The target is a dinitrogenase iron-molybdenum cofactor biosynthesis protein from Desulfolutivibrio: MNEKTPVAPRPCLVCLACYEDRLASLLETAASLRLYRVADGRAIFAGECLMPGEGLPGLPGALRRAGVNRLVCGGATCRCVEMFLAAGIRMDPWIAGQVDEVLEAVVHDRVAALRAPGICPRRAAGGRGGRGRQ

The starting design is a 69-residue minibinder: SENSVNGIVKRIVKFLEDKGIRVLRLKLKYDKKKKTARLIMLLDSGEIIRIPFLGVDEEVDEYVGDDIN

Every structure and every verdict on binding here comes from computation, not from experiment.

The site is made mostly of target loops. The binder's first helix lies against target Y19, A24, S25, L26, E28 and T29, while its first two strands meet target W94 and the stretch from A116 to I119. A loop near the binder's C-terminus runs along target G75 to R79 and reaches R115. Each round makes one or two replacements in the baseline, the best design so far, and they carry forward only if predicted binding improves.

The first round pairs K14Y with E17L in the binder's first helix. K14 only grazes target Y19 and T29, whereas E17 rests against target Y19, A24 and S25 and hydrogen-bonds to S25 and T29. With both replacements, binding is expected to decrease relative to the baseline. Y14 settles against target T29, but L17 keeps only the Y19 contact, and binder D18 loses its hydrogen bond to target Y19. A leucine side chain cannot hydrogen-bond, which may explain the decline, though the two replacements cannot be judged separately.

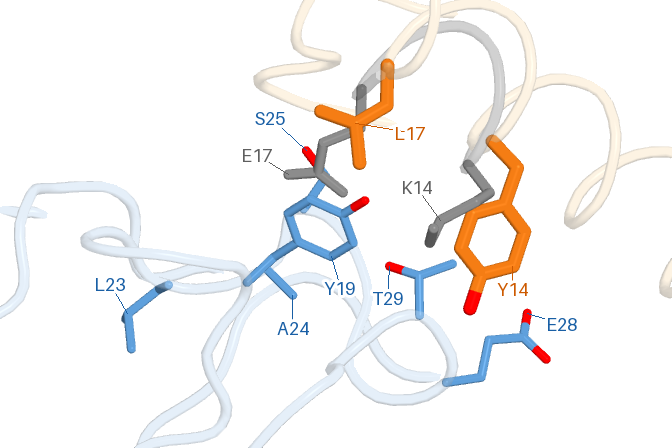
E17L and K14Y near target Y19, S25 and T29, with old side chains in gray, new ones in orange and target residues in blue. These views use one predicted model apiece and draw its polar contacts as dashes; a bond that most other predictions lack is treated as absent in the text.

Round two makes L26V in the first strand, where the binder's leucine touches target L26 and W94. The variant is expected to fall far short of the baseline in binding the target. No reliable bound arrangement emerges, so there are no new contacts to inspect. Valine is also hydrophobic, but it is shorter and may fail to reach this nonpolar patch.

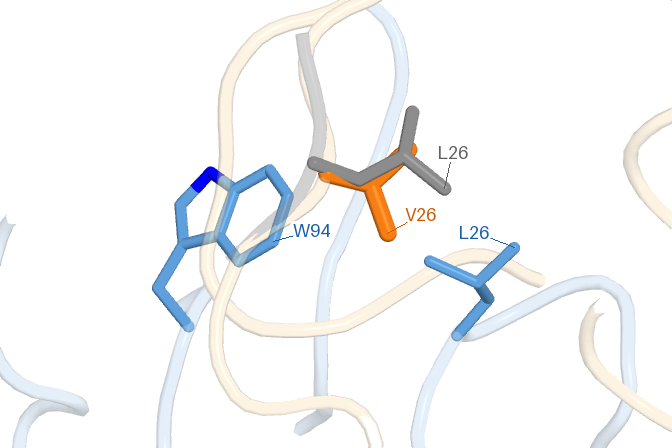
Binder L26V, laid onto the earlier design's pose, beside target L26 and W94.

Round three tries E17K, replacing the helix glutamate that hydrogen-bonds to target S25 and T29. Predicted affinity falls sharply, and the binder cannot be placed with confidence. Lysine reverses the charge and can donate hydrogen bonds but not accept them, so it probably suits these partners poorly.

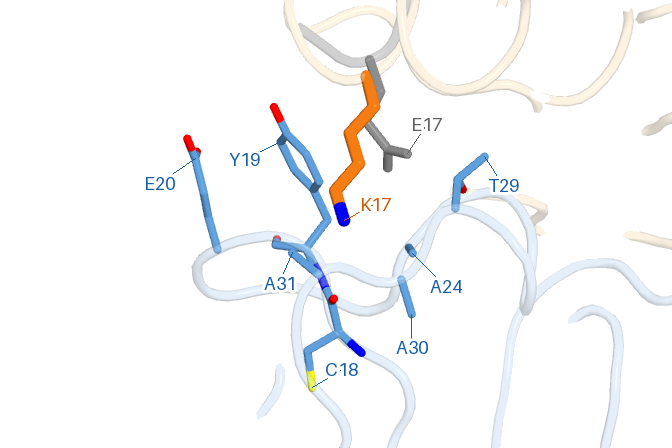
E17K, laid onto the earlier design's pose, near target Y19, A24 and T29.

Round four combines R25N in the first strand with Y63F in the C-terminal loop. R25 lies across target W94, A116, P117 and G118. Y63 sits among target L26, G75, A76, T77 and W94 and hydrogen-bonds to E28. Under these replacements, the interface is predicted to become stronger, and both enter the baseline.

N25 touches target W94 and I119 and hydrogen-bonds to the backbone of P117, which binder L42 now contacts too. F63 keeps the ring's packing without the bond to E28. A compact amide may fit the target loop better than a long arginine, but this round alone cannot assign the credit.

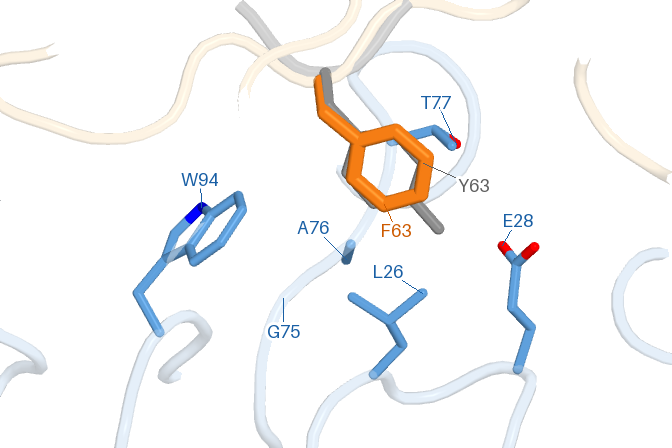
Y63F among target L26, E28, T77 and W94.

In round five, E17Q alters the glutamate that sits against target Y19, A24 and S25 and bonds to S25 and T29. The variant is modelled as the stronger binder and becomes the baseline. Q17 still touches Y19, and it hydrogen-bonds to the backbones of both S25 and T29 as well as to the T29 side chain. Glutamine has the reach of glutamate, but its neutral amide both donates and accepts, which likely matches this loop better.

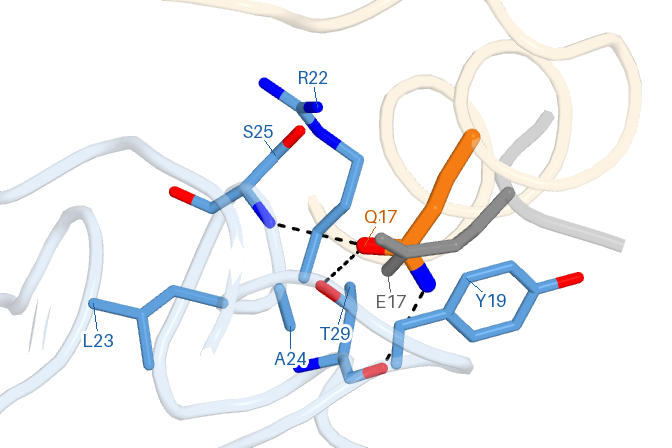
E17Q beside target Y19, A24, S25 and T29.

Round six makes E59R at a binder loop position that only brushes target R79. The replacement is predicted to leave a much poorer binder, with no dependable bound structure. Repulsion between the two arginines is plausible, although so slight a contact does not explain the size of the loss.

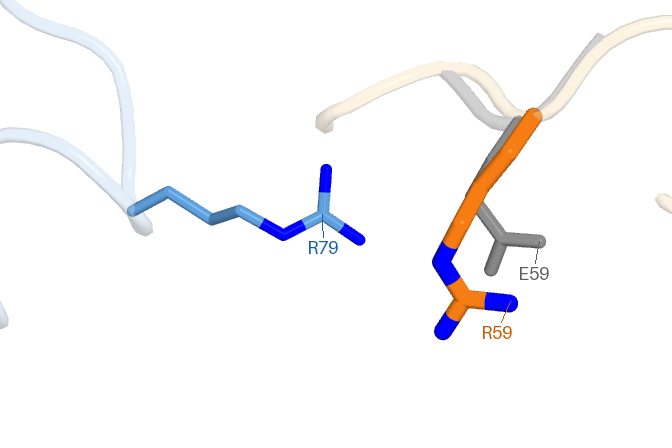
E59R, laid onto the earlier design's pose, near target R79.

Round seven joins L26Q with D61P. Binder L26 leans on target W94, while the loop residue D61 touches target T77 and R79, hydrogen-bonding to T77 and the R79 backbone. With this pair, binding is expected to decrease greatly. The complex is too uncertain to read. Glutamine puts a polar group on a nonpolar patch, and proline removes hydrogen bonds while restricting the backbone, so either could be responsible.

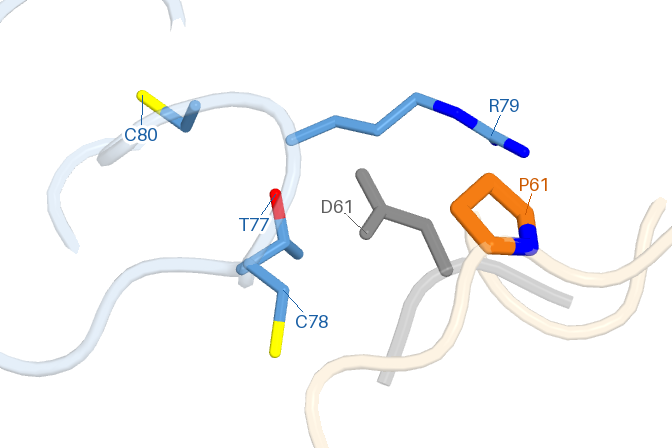
D61P, laid onto the earlier design's pose, beside target T77, C78 and R79.

Round eight makes Q17H and N25T. Q17 bonds to target S25 and T29, and N25 bonds to the target P117 backbone while touching W94, A116 and I119. The variant is expected to bind far less well than the baseline, and it finds no convincing placement. Both new residues are polar, but a rigid ring or a branched alcohol may not put its bonding atoms where an amide does.

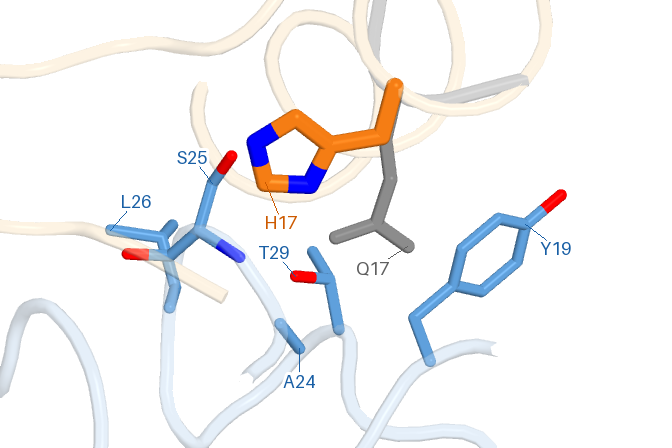
Q17H, laid onto the earlier design's pose, near target Y19, S25 and T29.

Round nine tries N25R, restoring the starting arginine in place of the asparagine that bonds to target P117. Computed affinity falls steeply, and no trustworthy complex results. This supports a real contribution from N25. The starting design does accommodate arginine, however, so the penalty may depend on the Q17 and F63 now present.

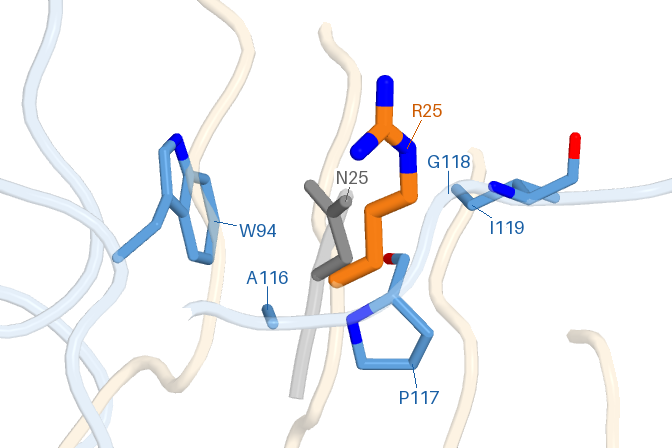
N25R, laid onto the earlier design's pose, beside target W94, P117 and I119.

Round ten makes D66P in the C-terminal loop. D66 forms a salt bridge with target R115 in the starting design but has no consistent partner in the current baseline. Under D66P, the interface is predicted to become stronger, and the proline carries forward.

P66 rests against target W94 and R115, and binder I68 gains contact with target C120. Meanwhile binder N25 loses touch with target W94 and A116, as does binder I40 with target I119. Proline offers a small nonpolar surface and limits backbone motion, so it may hold the tail in a shape that suits the target.

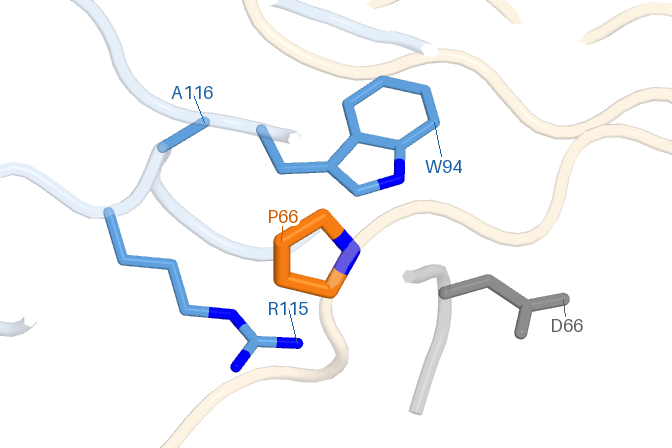
D66P next to target W94, R115 and A116.

Round eleven makes I68A near the binder's end, where isoleucine covers target G118, I119 and C120. The variant is modelled as neither appreciably stronger nor weaker, so I68 stays. A68 touches only G118, suggesting that the other two contacts add little and that the C120 contact is not the main benefit of P66.

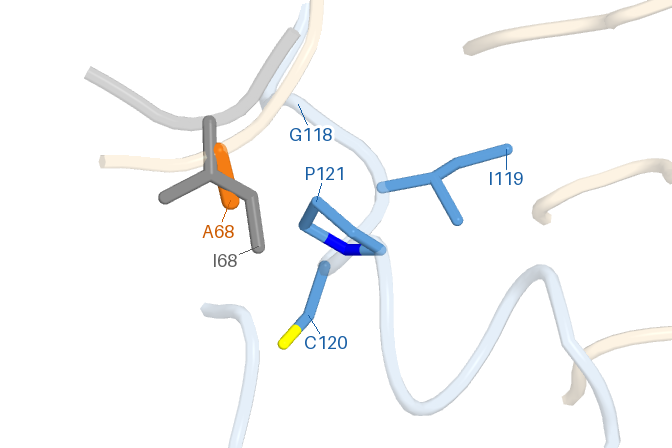
I68A beside target G118, I119 and C120.

Round twelve tries F63Y on the ring that sits against target L26, A76, T77 and W94. It is predicted to leave binding about unchanged, and F63 remains. Y63 regains the contact with target G75 and the hydrogen bond to E28. That bond may only repay the cost of taking the hydroxyl out of water. The tie also points toward R25N as the useful half of round four.

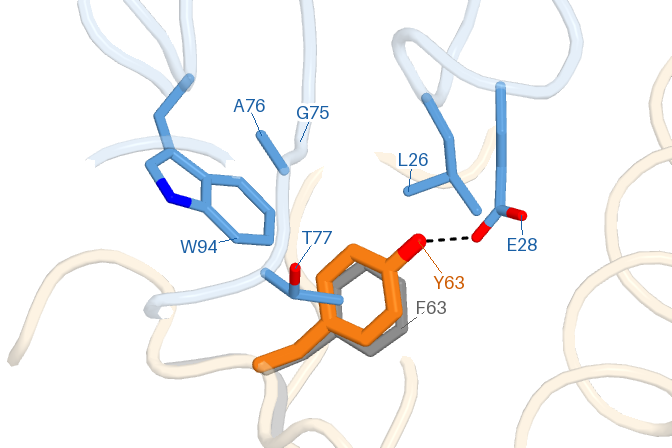
F63Y among target L26, E28, G75 and W94.

In round thirteen, D61S replaces the loop aspartate that touches target T77 and now forms a salt bridge with R79. Binding is expected to stay about level with the baseline, which keeps D61. S61 retains only the T77 contact. The salt bridge therefore appears dispensable, as is common where water competes for the charges.

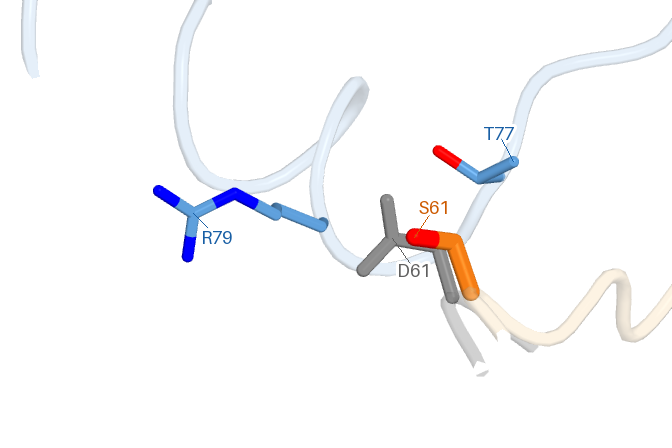
D61S beside target T77 and R79.

Round fourteen combines F63Y with P66D. F63 sits among target L26, A76, T77 and W94, and P66 lies against target W94 and R115. The variant is expected to fall far short of the baseline. Y63 bonds to target E28, and D66 touches W94 and forms a salt bridge with R115, while binder I68 loses target C120. Since F63Y alone makes little difference, losing the proline is the likely cause, and the new charge pair does not seem to compensate.

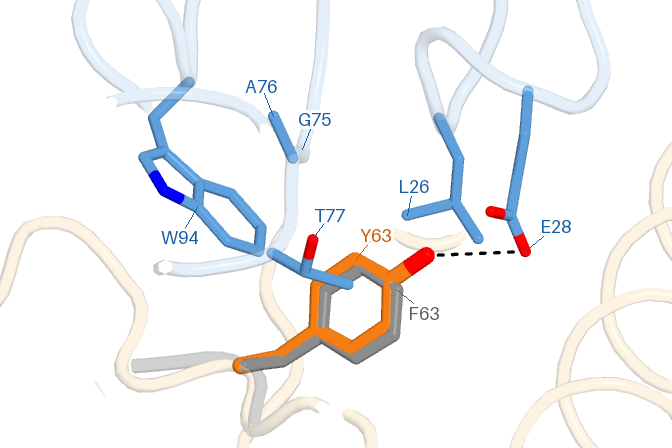
F63Y near target E28, A76, T77 and W94.

Round fifteen makes Q17Y and N25S, replacing the amides that bond to target S25 and T29 and to target P117, respectively. Predicted affinity falls a long way. The binder's new S25 preserves the P117 backbone bond and the I119 contact, but Y17 merely rests on target Y19. Binder D18 also loses its bond to Y19, and binder D61 its salt bridge to target R79. The contacts cast suspicion on position 17, without isolating it.

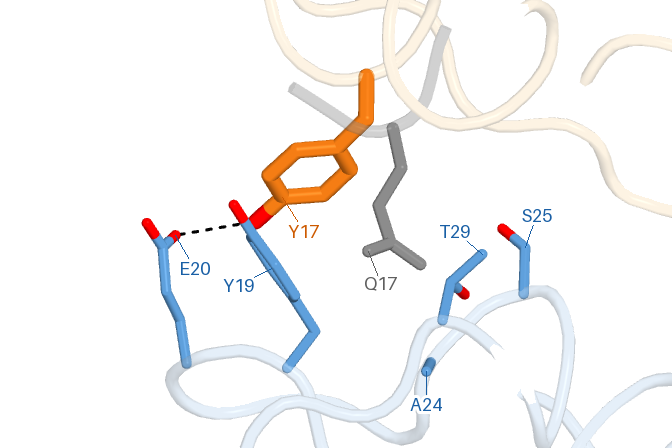
Q17Y beside target Y19, S25 and T29.

Round sixteen tries I40F in the second strand, where isoleucine scarcely reaches target I119 and A124. The modelled interface becomes neither clearly stronger nor weaker, so I40 is kept. F40 does contact A124, and binder D61 gains hydrogen bonds to target T77 and the R79 backbone. The added bulk may be too peripheral to matter.

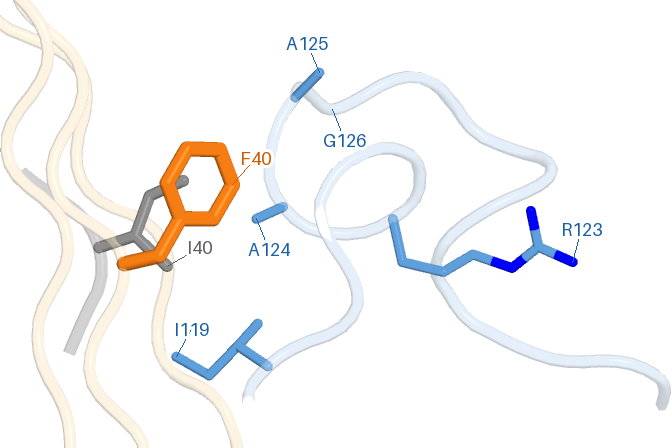
I40F near target I119, R123 and A124.

Round seventeen makes R22L in the loop after the first helix, where the binder's arginine lies against the target's own R22. The variant is computed to bind about as well as the baseline and is not adopted. L22 keeps the contact without putting two positive charges together. The original repulsion is probably mild, perhaps because solvent screens it.

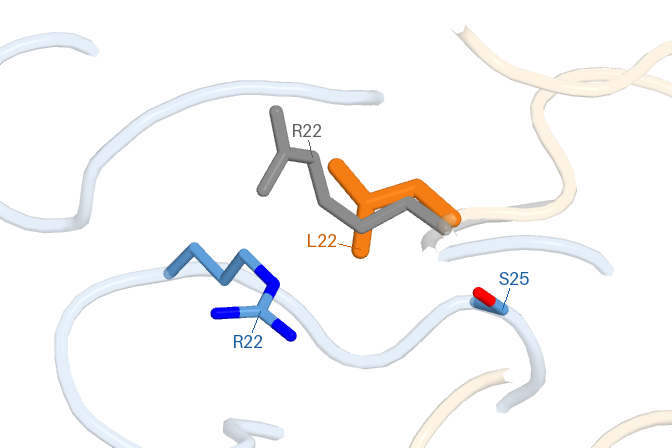
Binder R22L beside target R22 and S25.

Round eighteen tests Q17Y alone, replacing the glutamine that touches target Y19 and bonds to S25 and T29. It is predicted to leave a far poorer binder. Y17 contacts target Y19 and E20 and hydrogen-bonds to E20, but the bonds to S25 and T29 vanish. Binder V13, D18 and R22 each lose a contact too, suggesting that the large ring disturbs the seating of the helix. This replacement could by itself account for round fifteen.

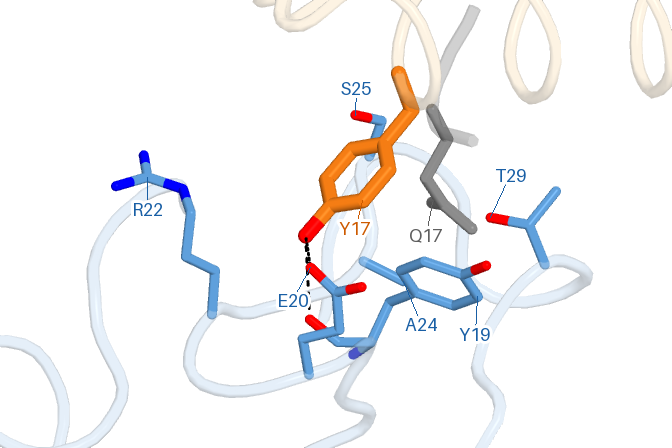
Q17Y near target Y19, E20, S25 and T29.

Round nineteen pairs N6Q in the first helix with P66I in the tail. N6 only skims target E28 and T77, while P66 rests on target W94 and R115. With both replacements, binding is expected to decrease sharply. The binder shifts on the target: Q6 hardly reaches T77, I66 keeps W94 but not R115, and binder I68 loses target C120. This fits the idea that proline supplies a backbone shape that hydrophobicity cannot, although N6Q may share the blame.

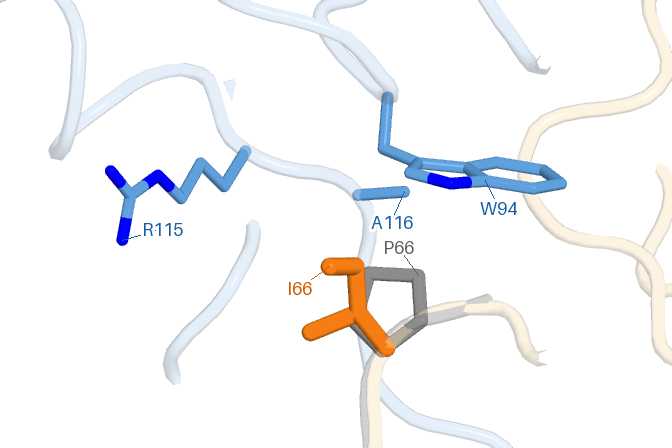
P66I beside target W94, R115 and A116.

The best design overall is the baseline set in round ten, carrying E17Q, R25N, Y63F and D66P, and it is predicted to bind far better than the start. Its sequence is: SENSVNGIVKRIVKFLQDKGIRVLNLKLKYDKKKKTARLIMLLDSGEIIRIPFLGVDEEVDEFVGPDIN

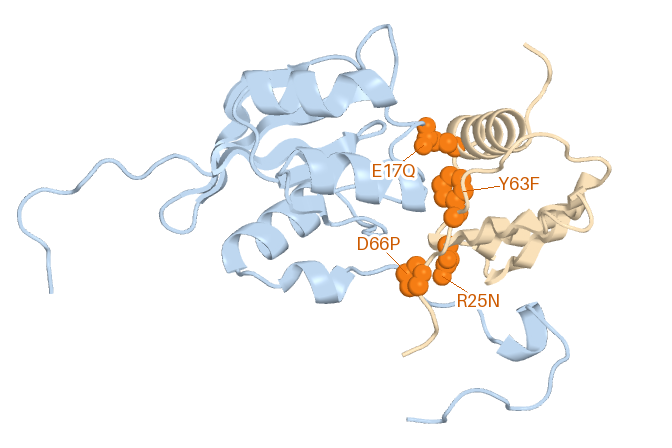
The whole final complex, with the target in pale blue, the binder in pale orange and the side chains that differ from the start as orange spheres.

For this target, the predictions favor neutral amides that hydrogen-bond to loop backbones, together with nonpolar packing around target W94 and L26. Binder position 17 does best with glutamine, which engages target S25 and T29, and position 25 with asparagine, which reaches the target P117 backbone. Around W94, they favor leucine at binder position 26, either phenylalanine or tyrosine at 63, and proline at 66.

Binder positions 22, 40, 61 and 68 each tolerate a single replacement without predicted gain, so an extra contact or salt bridge is not enough reason to prefer a design. The predictions argue against lysine or tyrosine at 17, a shorter side chain at 26, arginine at 25 or 59, and giving up the proline at 66.